Student: A proline flanked by two asparagines sits in a loop of the target, flavodoxin from Candidatus Egerieicola, and a nanobody is modelled against it.

The target sequence is: MAKIKMTVLYKGKAGNASEMAEAIGRSQQAKIDQIPPAYNMENQKLVVICVEGGKKADSDVMKFISNLNPNRVKNMAIVCIGTEYGCVDEMKASAEKLGVVVGNVKQVEVKGGLFKKGKLEDAQKTECVDWTAKIVDSLVG

The starting nanobody is: QVQLVETGGGLVQPGGSLRLSCTASGFDSDDLFMTWYRQAPGKQRELVAVISIEDGETNYTDSVRGRFTISRDNTKNMVYLQMNSLKPEDTAVYYCNVTGSKSWGQGTQVTVSS

Backbone model:
Amino acid sequence: MAKIKMTVLYKGKAGNASEMAEAIGRSQQAKIDQIPPAYNMENQKLVVICVEGGKKADSDVMKFISNLNPNRVKNMAIVCIGTEYGCVDEMKASAEKLGVVVGNVKQVEVKGGLFKKGKLEDAQKTECVDWTAKIVDSLVG
Amino acid sequence: QVQLVETGGGLVQPGGSLRLSCTASGFDSDDLFMTWYRQAPGKQRELVAVISIEDGETNYTDSVRGRFTISRDNTKNMVYLQMNSLKPEDTAVYYCNVTGSKSWGQGTQVTVSS
């Protein structure tokens, strides 16, 4: 059972972000959903958002964040996967304007070649699972 | 109309304390949250602390948890930020706001330097 009320969200096609969200969500026995979520969220102590990196944040992600408040989500953690992490600044600023604490950001480097997409390694998933467990433990009580 | 006035900033030594005050008026009463933010030179404005006006529940960014306390005086429309154990990295202009508002006050400068 999850130690706190939490949801793990991802944006993108099946791939690095969804695989990370699955690893974290399974470890915490937490709900996993896509952005935009199919399920309305209330009273979440933590939301973990897994995204592919970029210079700008995805528009659906920004729309989701724009509708938050501390009654819906108190704390946000962001896992940003890739080589470009500028999108995180935009996401964090937006959430904080609405009173949501963005206390934890994890940048996960995944490089591709010219003709192949980079892929998460199992060790990177394990590192983020452990990182999330520490965040969850800090929010228990 | 929303009006925000921050006061109480100043120059203090590391380990010192300051108490910031925020007067806020002209806002609707629905799901109101009052928030302190700070902005250091060259950085984005970041959330420091938030308080629910209705039930007084609070939250803090991790770097200030245990050192800063947000509070409200229900009778005066005042919100406070008690800052203890100040560090040089707390140096910034501090702003209060009602969450979601696009209007900002002038802020109050806090400088922590030996």

How do they meet?

Tutor: The structures and binding changes here all come from prediction, not from the lab. Numbering runs sequentially along each chain, without an antibody scheme. That proline, target Pro70, lies against binder Phe33 in CDR1. In the binder's framework, Tyr37 hydrogen-bonds to the backbone of target Glu96 and Lys97, and the Leu47 backbone bonds to Glu96. Binder Glu57 forms a salt bridge with target Lys74, while CDR3 meets target Lys97 and Leu98. This is our first working design.

Student: In CDR2, Val50 grazes target Gly99. Binder Asn59 hydrogen-bonds to target Asn75 and the Lys74 backbone, and rests on Val101. How do V50T and N59D together alter the interaction?

Tutor: The predicted interaction is greatly diminished, and no reliable pose emerges. Aspartate cannot donate hydrogen bonds as asparagine does, and threonine makes a greasy position polar. Either could be responsible.

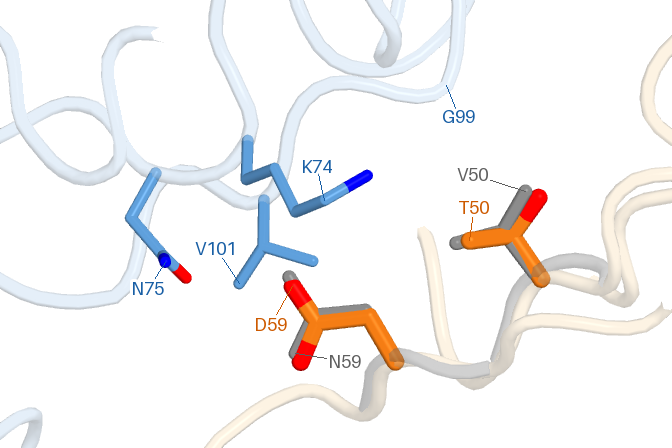
V50T and N59D laid onto the earlier pose near target Lys74, Asn75, Gly99 and Val101, with old side chains gray, new ones orange and target residues blue. Only one of the repeated predictions is pictured each time, with dashes for its possible hydrogen bonds; the description keeps to bonds found in a majority of the models.

Student: Take N59S alone, changing that same partner of target Lys74, Asn75 and Val101. Does it help, hurt or do neither?

Tutor: It hurts predicted binding badly, leaving the binder's placement uncertain. Serine can donate a hydrogen bond, but is probably too short to replace the amide. Asn59 stays.

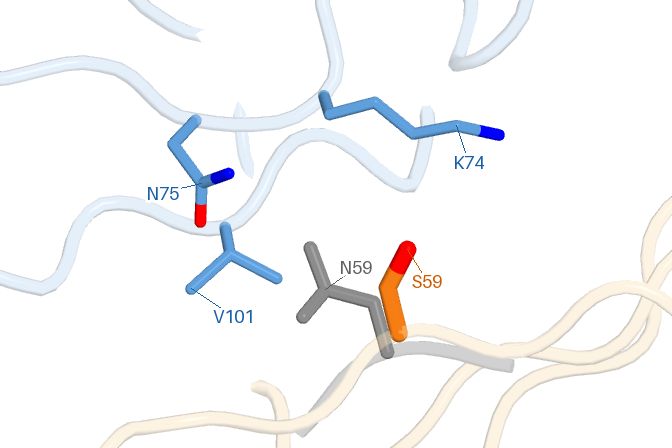
N59S with target Lys74, Asn75 and Val101.

Student: Thr99 in CDR3 leans on target Leu98. Does T99V bind less well than the working design?

Tutor: No, it is predicted to bind better, and T99V is carried forward. Valine keeps the Leu98 contact, and binder Leu47 now reaches target Val101. Swapping a hydroxyl for a methyl preserves the branched shape and likely suits the nonpolar leucine better.

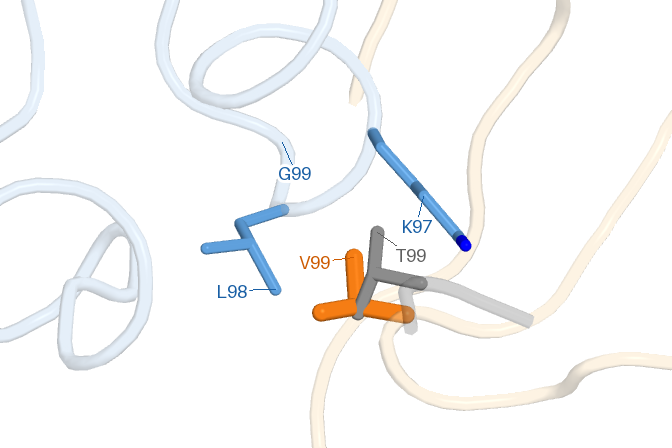
T99V with target Lys97, Leu98 and Gly99.

Student: In this working design, neither Asp30 in CDR1 nor Gly100 in CDR3 holds a steady target contact. D30S with G100K would impair recognition. True?

Tutor: Not true; predicted recognition improves, and both mutations join the working design. Neither new residue settles against the target, and binder Tyr37 loses its packing against target Glu96. The contacts don't explain the gain, and neither mutation can be credited alone.

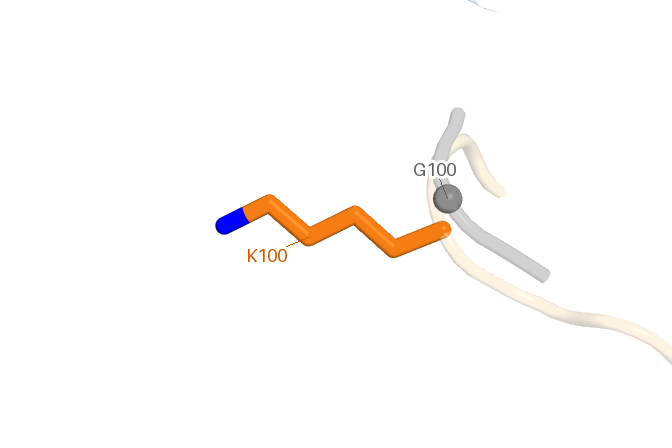
G100K, with no target residue close enough to draw.

Student: Ser101 in CDR3 also lacks a lasting contact. What does S101N do to the interaction?

Tutor: It leaves the modelled interaction about the same. Asparagine finds no partner either, which may be why the swap matters little. The working design keeps Ser101.

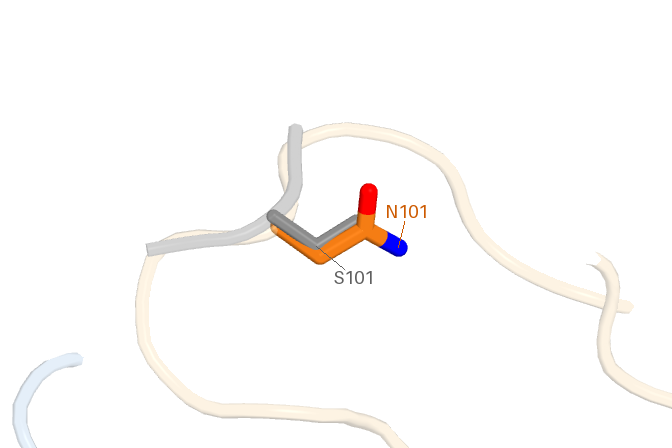
S101N, with no target residue near enough to show.

Student: Binder Val99 sits against target Leu98. How would you rate V99Y?

Tutor: It hurts a great deal in the prediction. Tyrosine still meets Leu98, touches target Asn69 and hydrogen-bonds to the target's Leu68 backbone. Added contacts need not mean a better fit: the ring may be too bulky for the surrounding interface to sit comfortably.

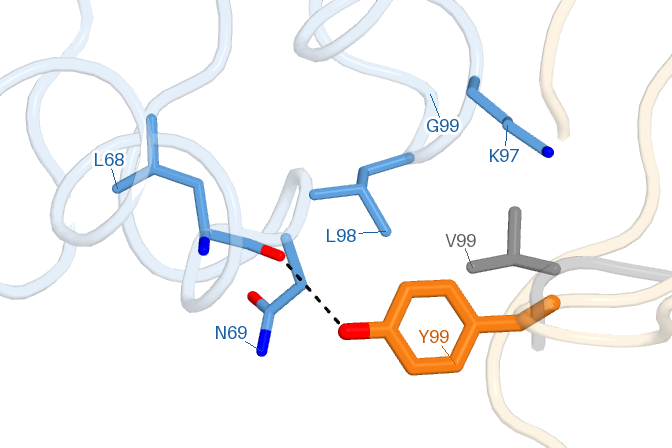
V99Y with target Leu68, Asn69 and Leu98.

Student: Ser52 in CDR2 has no consistent partner on the target. Does the S52N design bind less well?

Tutor: No, it is expected to bind better. Asn52 hydrogen-bonds to target Asn71, and binder Tyr37 regains its packing against target Glu96. The longer amide plausibly spans a gap that serine cannot. The working design takes on S52N.

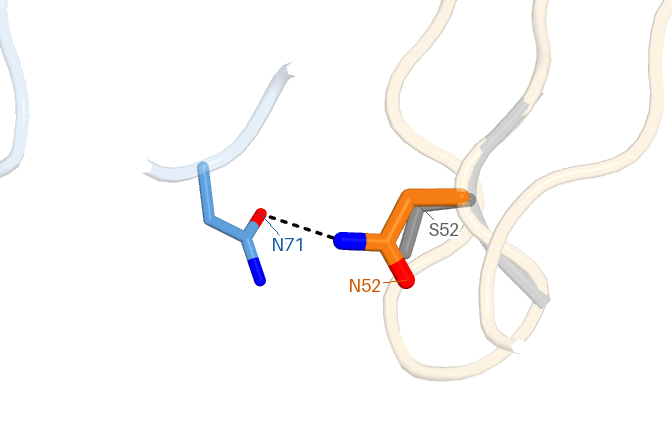
S52N with target Asn71.

Student: Binder Phe33 now lies across target Asn69, Pro70 and Asn71, while Glu54 in CDR2 has no steady contact. Is it true that F33Y with E54I would impair recognition?

Tutor: True, predicted recognition is severely impaired. Tyrosine stays against Asn69 and Pro70 and bonds to the Asn71 backbone. However, binder Asn52 loses its bond to Asn71, and binder Tyr37 loses packing against target Glu96 and Lys97. The hydroxyl may shift the fit, though this pair alone cannot separate the mutations.

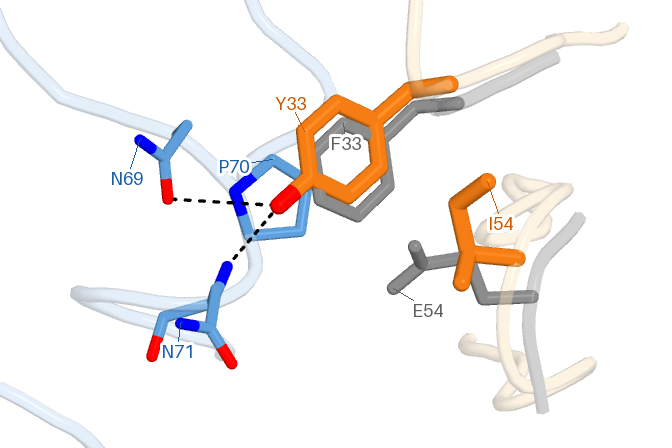
F33Y and E54I with target Asn69, Pro70 and Asn71.

Student: Binder Val50 rests on target Gly99, and binder Asn52 bonds to target Asn71. How do V50T and N52S change things?

Tutor: The computed interaction is much weaker. Threonine only brushes Gly99, serine gives up the Asn71 bond, and binder Tyr37 again loses packing against target Glu96. Undoing the earlier gain probably explains part of it, and a polar group at position 50 may add to the cost.

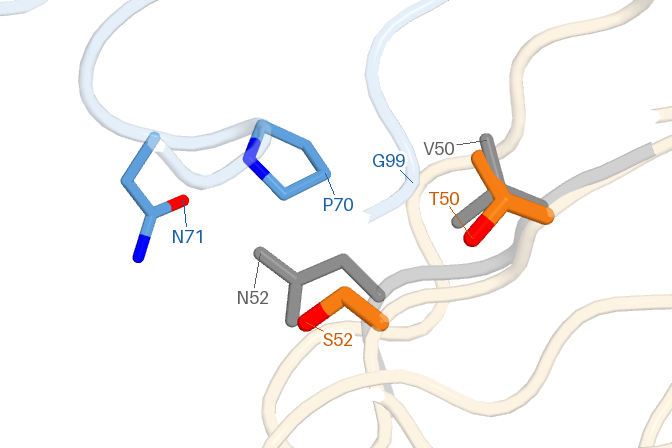
V50T and N52S with target Pro70, Asn71 and Gly99.

Student: F33V and N52D change the ring over target Pro70 and the amide bonded to target Asn71. Helpful, harmful or neutral?

Tutor: Very harmful to predicted binding, with no trustworthy arrangement of the complex. Valine offers much less surface to the proline, and aspartate replaces a hydrogen-bond donor with a charge. Both might weaken the hold on this loop.

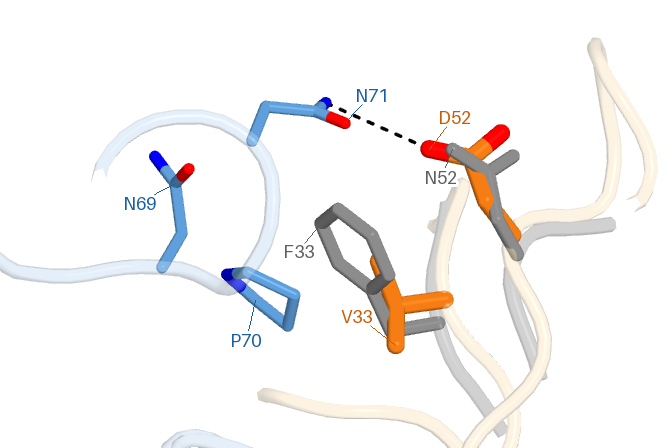
F33V and N52D with target Asn69, Pro70 and Asn71.

Student: Back at binder Val99, beside target Leu98, does V99W bind less well than the working design?

Tutor: Yes, less well by prediction, though the drop is smaller than with tyrosine. Tryptophan contacts target Asn69 and Leu98 and bonds to the Leu98 backbone. Both aromatics add contacts yet fare worse, which suggests that this spot suits a compact side chain.

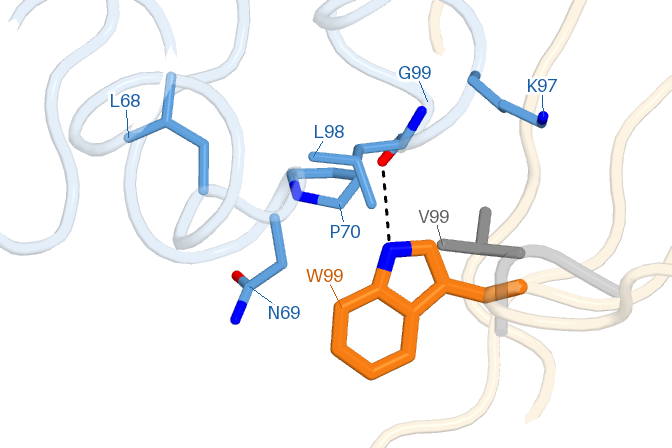
V99W with target Asn69, Pro70, Leu98 and their neighbors.

Student: Binder Phe33 covers the target's proline loop, and binder Val50 meets target Gly99. Would F33V with V50M impair recognition?

Tutor: It would, sharply, according to the prediction. The binder finds no dependable position. Losing the ring may remove important packing, and the longer methionine may crowd Gly99, but their shares are unknown.

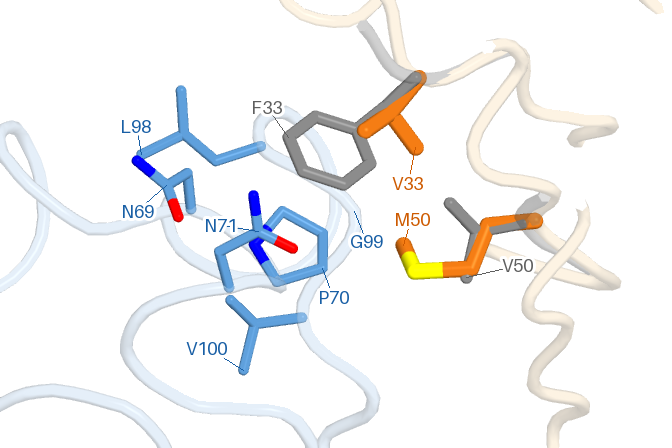
F33V and V50M laid onto the earlier pose, with target Asn69 to Asn71 and Leu98 to Val100.

Student: Binder Asn59 bonds to target Lys74 and Asn75, and binder Val99 touches target Leu98. What is the effect of N59I with V99A?

Tutor: The modelled interaction is greatly diminished, and the pose is too uncertain to read contacts from. Isoleucine cannot make the amide's hydrogen bonds, and alanine may fall short of Leu98. The result fits the earlier sensitivity of Asn59 without isolating it.

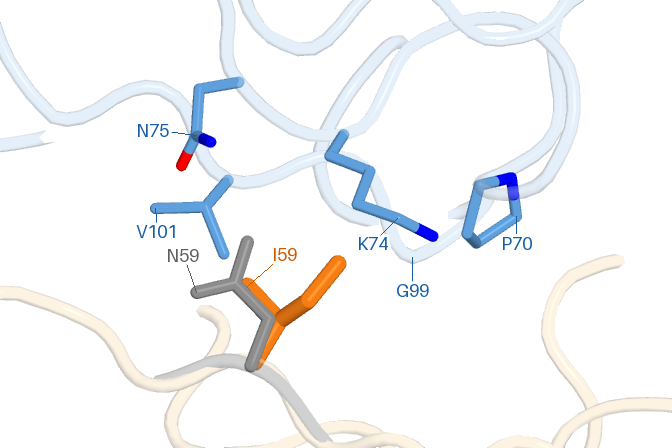
N59I laid onto the earlier pose, with target Lys74, Asn75 and Val101.

Student: Leu32 in CDR1 just skims target Asn71, and binder Lys100 has no regular partner. How do you rate L32P with K100G?

Tutor: The pair hurts predicted binding. Neither new residue holds a target contact, so the contacts say little. Proline restricts the backbone and glycine loosens it, so altered loop shape is one possibility, as is the loss of lysine's charge.

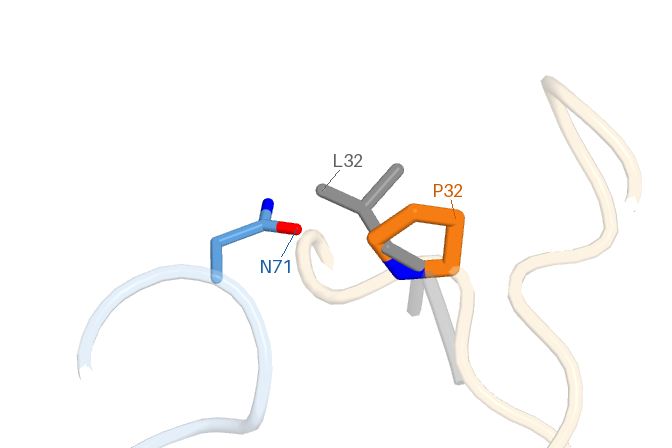
L32P with target Asn71.

Student: F33E replaces the binder's ring against target Asn69, Pro70 and Asn71. Does that design bind less well?

Tutor: Yes, it is predicted to bind far less well, and no convincing pose appears. This single mutation points directly to position 33. Aromatic faces stack well against proline rings, whereas glutamate would likely lose that packing and bring a charge that is costly to bury.

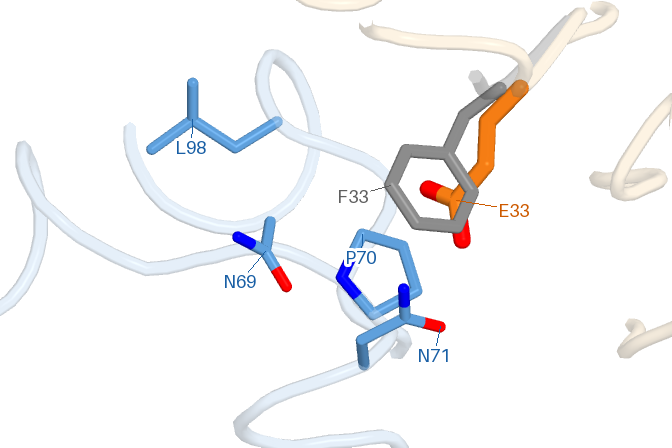
F33E laid onto the earlier pose, with target Asn69, Pro70, Asn71 and Leu98.

Student: Target Asn71 gets a light touch from binder Leu32 and a hydrogen bond from binder Asn52. L32N with N52D would impair recognition. True?

Tutor: True, computed recognition suffers greatly. Asn32 makes no steady contact, Asp52 merely grazes Asn71, and binder Phe33 loses touch with target Asn69. Position 52 may need the amide's donor group, although L32N could contribute too.

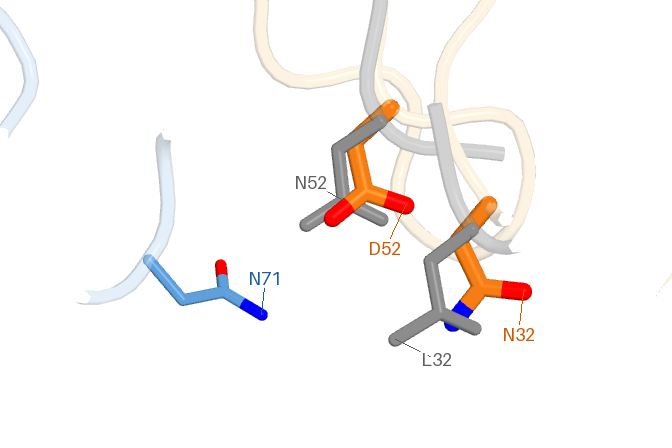
L32N and N52D with target Asn71.

Student: How does F33Y alone alter the interaction, given the phenylalanine's place across target Asn69, Pro70 and Asn71?

Tutor: The predicted interaction is diminished. Tyrosine keeps the Asn69 and Pro70 contacts and hydrogen-bonds to Asn71, while binder Asn52 loses its own bond there. The two may compete for that residue. The loss was larger with E54I included, suggesting that mutation carries its own cost.

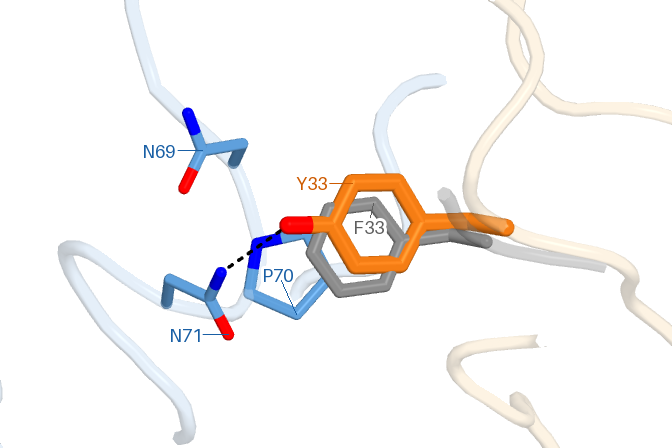
F33Y with target Asn69, Pro70 and Asn71.

Student: Pair F33Y, at that same loop contact, with E54L, where the binder's glutamate has no stable partner. Does that help, hurt or make no difference?

Tutor: It hurts predicted binding severely. Tyrosine meets target Asn69 and Pro70 and bonds to the Asn71 backbone, binder Asn52 again loses its bond, and Leu54 finds no partner. Alongside Tyr33, both greasy replacements for Glu54 deepen the loss. Its charge or preference for water may matter, but direct contacts don't show why.

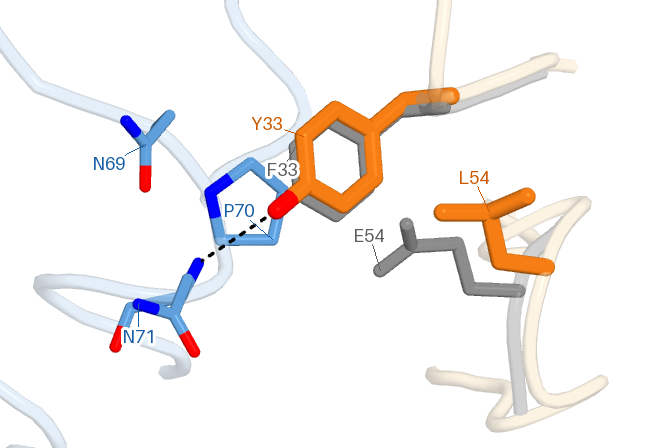
F33Y and E54L with target Asn69, Pro70 and Asn71.

Student: Which design comes out best overall?

Tutor: The one carrying D30S, S52N, T99V and G100K. It is predicted to bind far better than the start, with a confidently modelled interface.

Its sequence is: QVQLVETGGGLVQPGGSLRLSCTASGFDSSDLFMTWYRQAPGKQRELVAVINIEDGETNYTDSVRGRFTISRDNTKNMVYLQMNSLKPEDTAVYYCNVVKSKSWGQGTQVTVSS

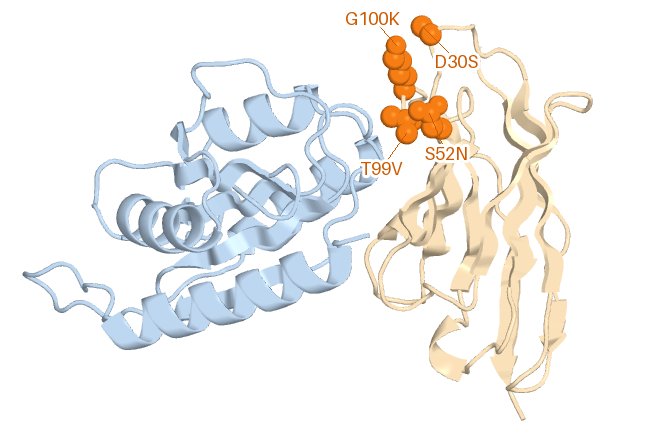
The whole final complex, with the target pale blue, the binder pale orange and side chains that differ from the start as orange spheres.

Student: So what does this target want from a binder?

Tutor: The predictions favor phenylalanine at binder position 33, lying over target Pro70, and asparagines at 52 and 59, the first bonding to target Asn71 and the second to target Asn75 and the Lys74 backbone. They favor compact, nonpolar valine at binder position 99 against target Leu98, and probably at 50 against target Gly99, though that position only changes in pairs.

Binder Tyr37 and Leu47 hold the target's stretch from Glu96 to Val101, and binder Glu57 pairs with target Lys74, but no mutation tests these three. Binder Ser30 and Lys100 are favored together, for reasons the contacts leave open.

The predictions argue against large aromatics at binder position 99, tyrosine or glutamate at 33, and giving up the amide at 52 or 59. More tentatively, they discourage greasy residues at 54. At this site they favor side chains sized to fit, which leave their neighbors' hydrogen bonds intact.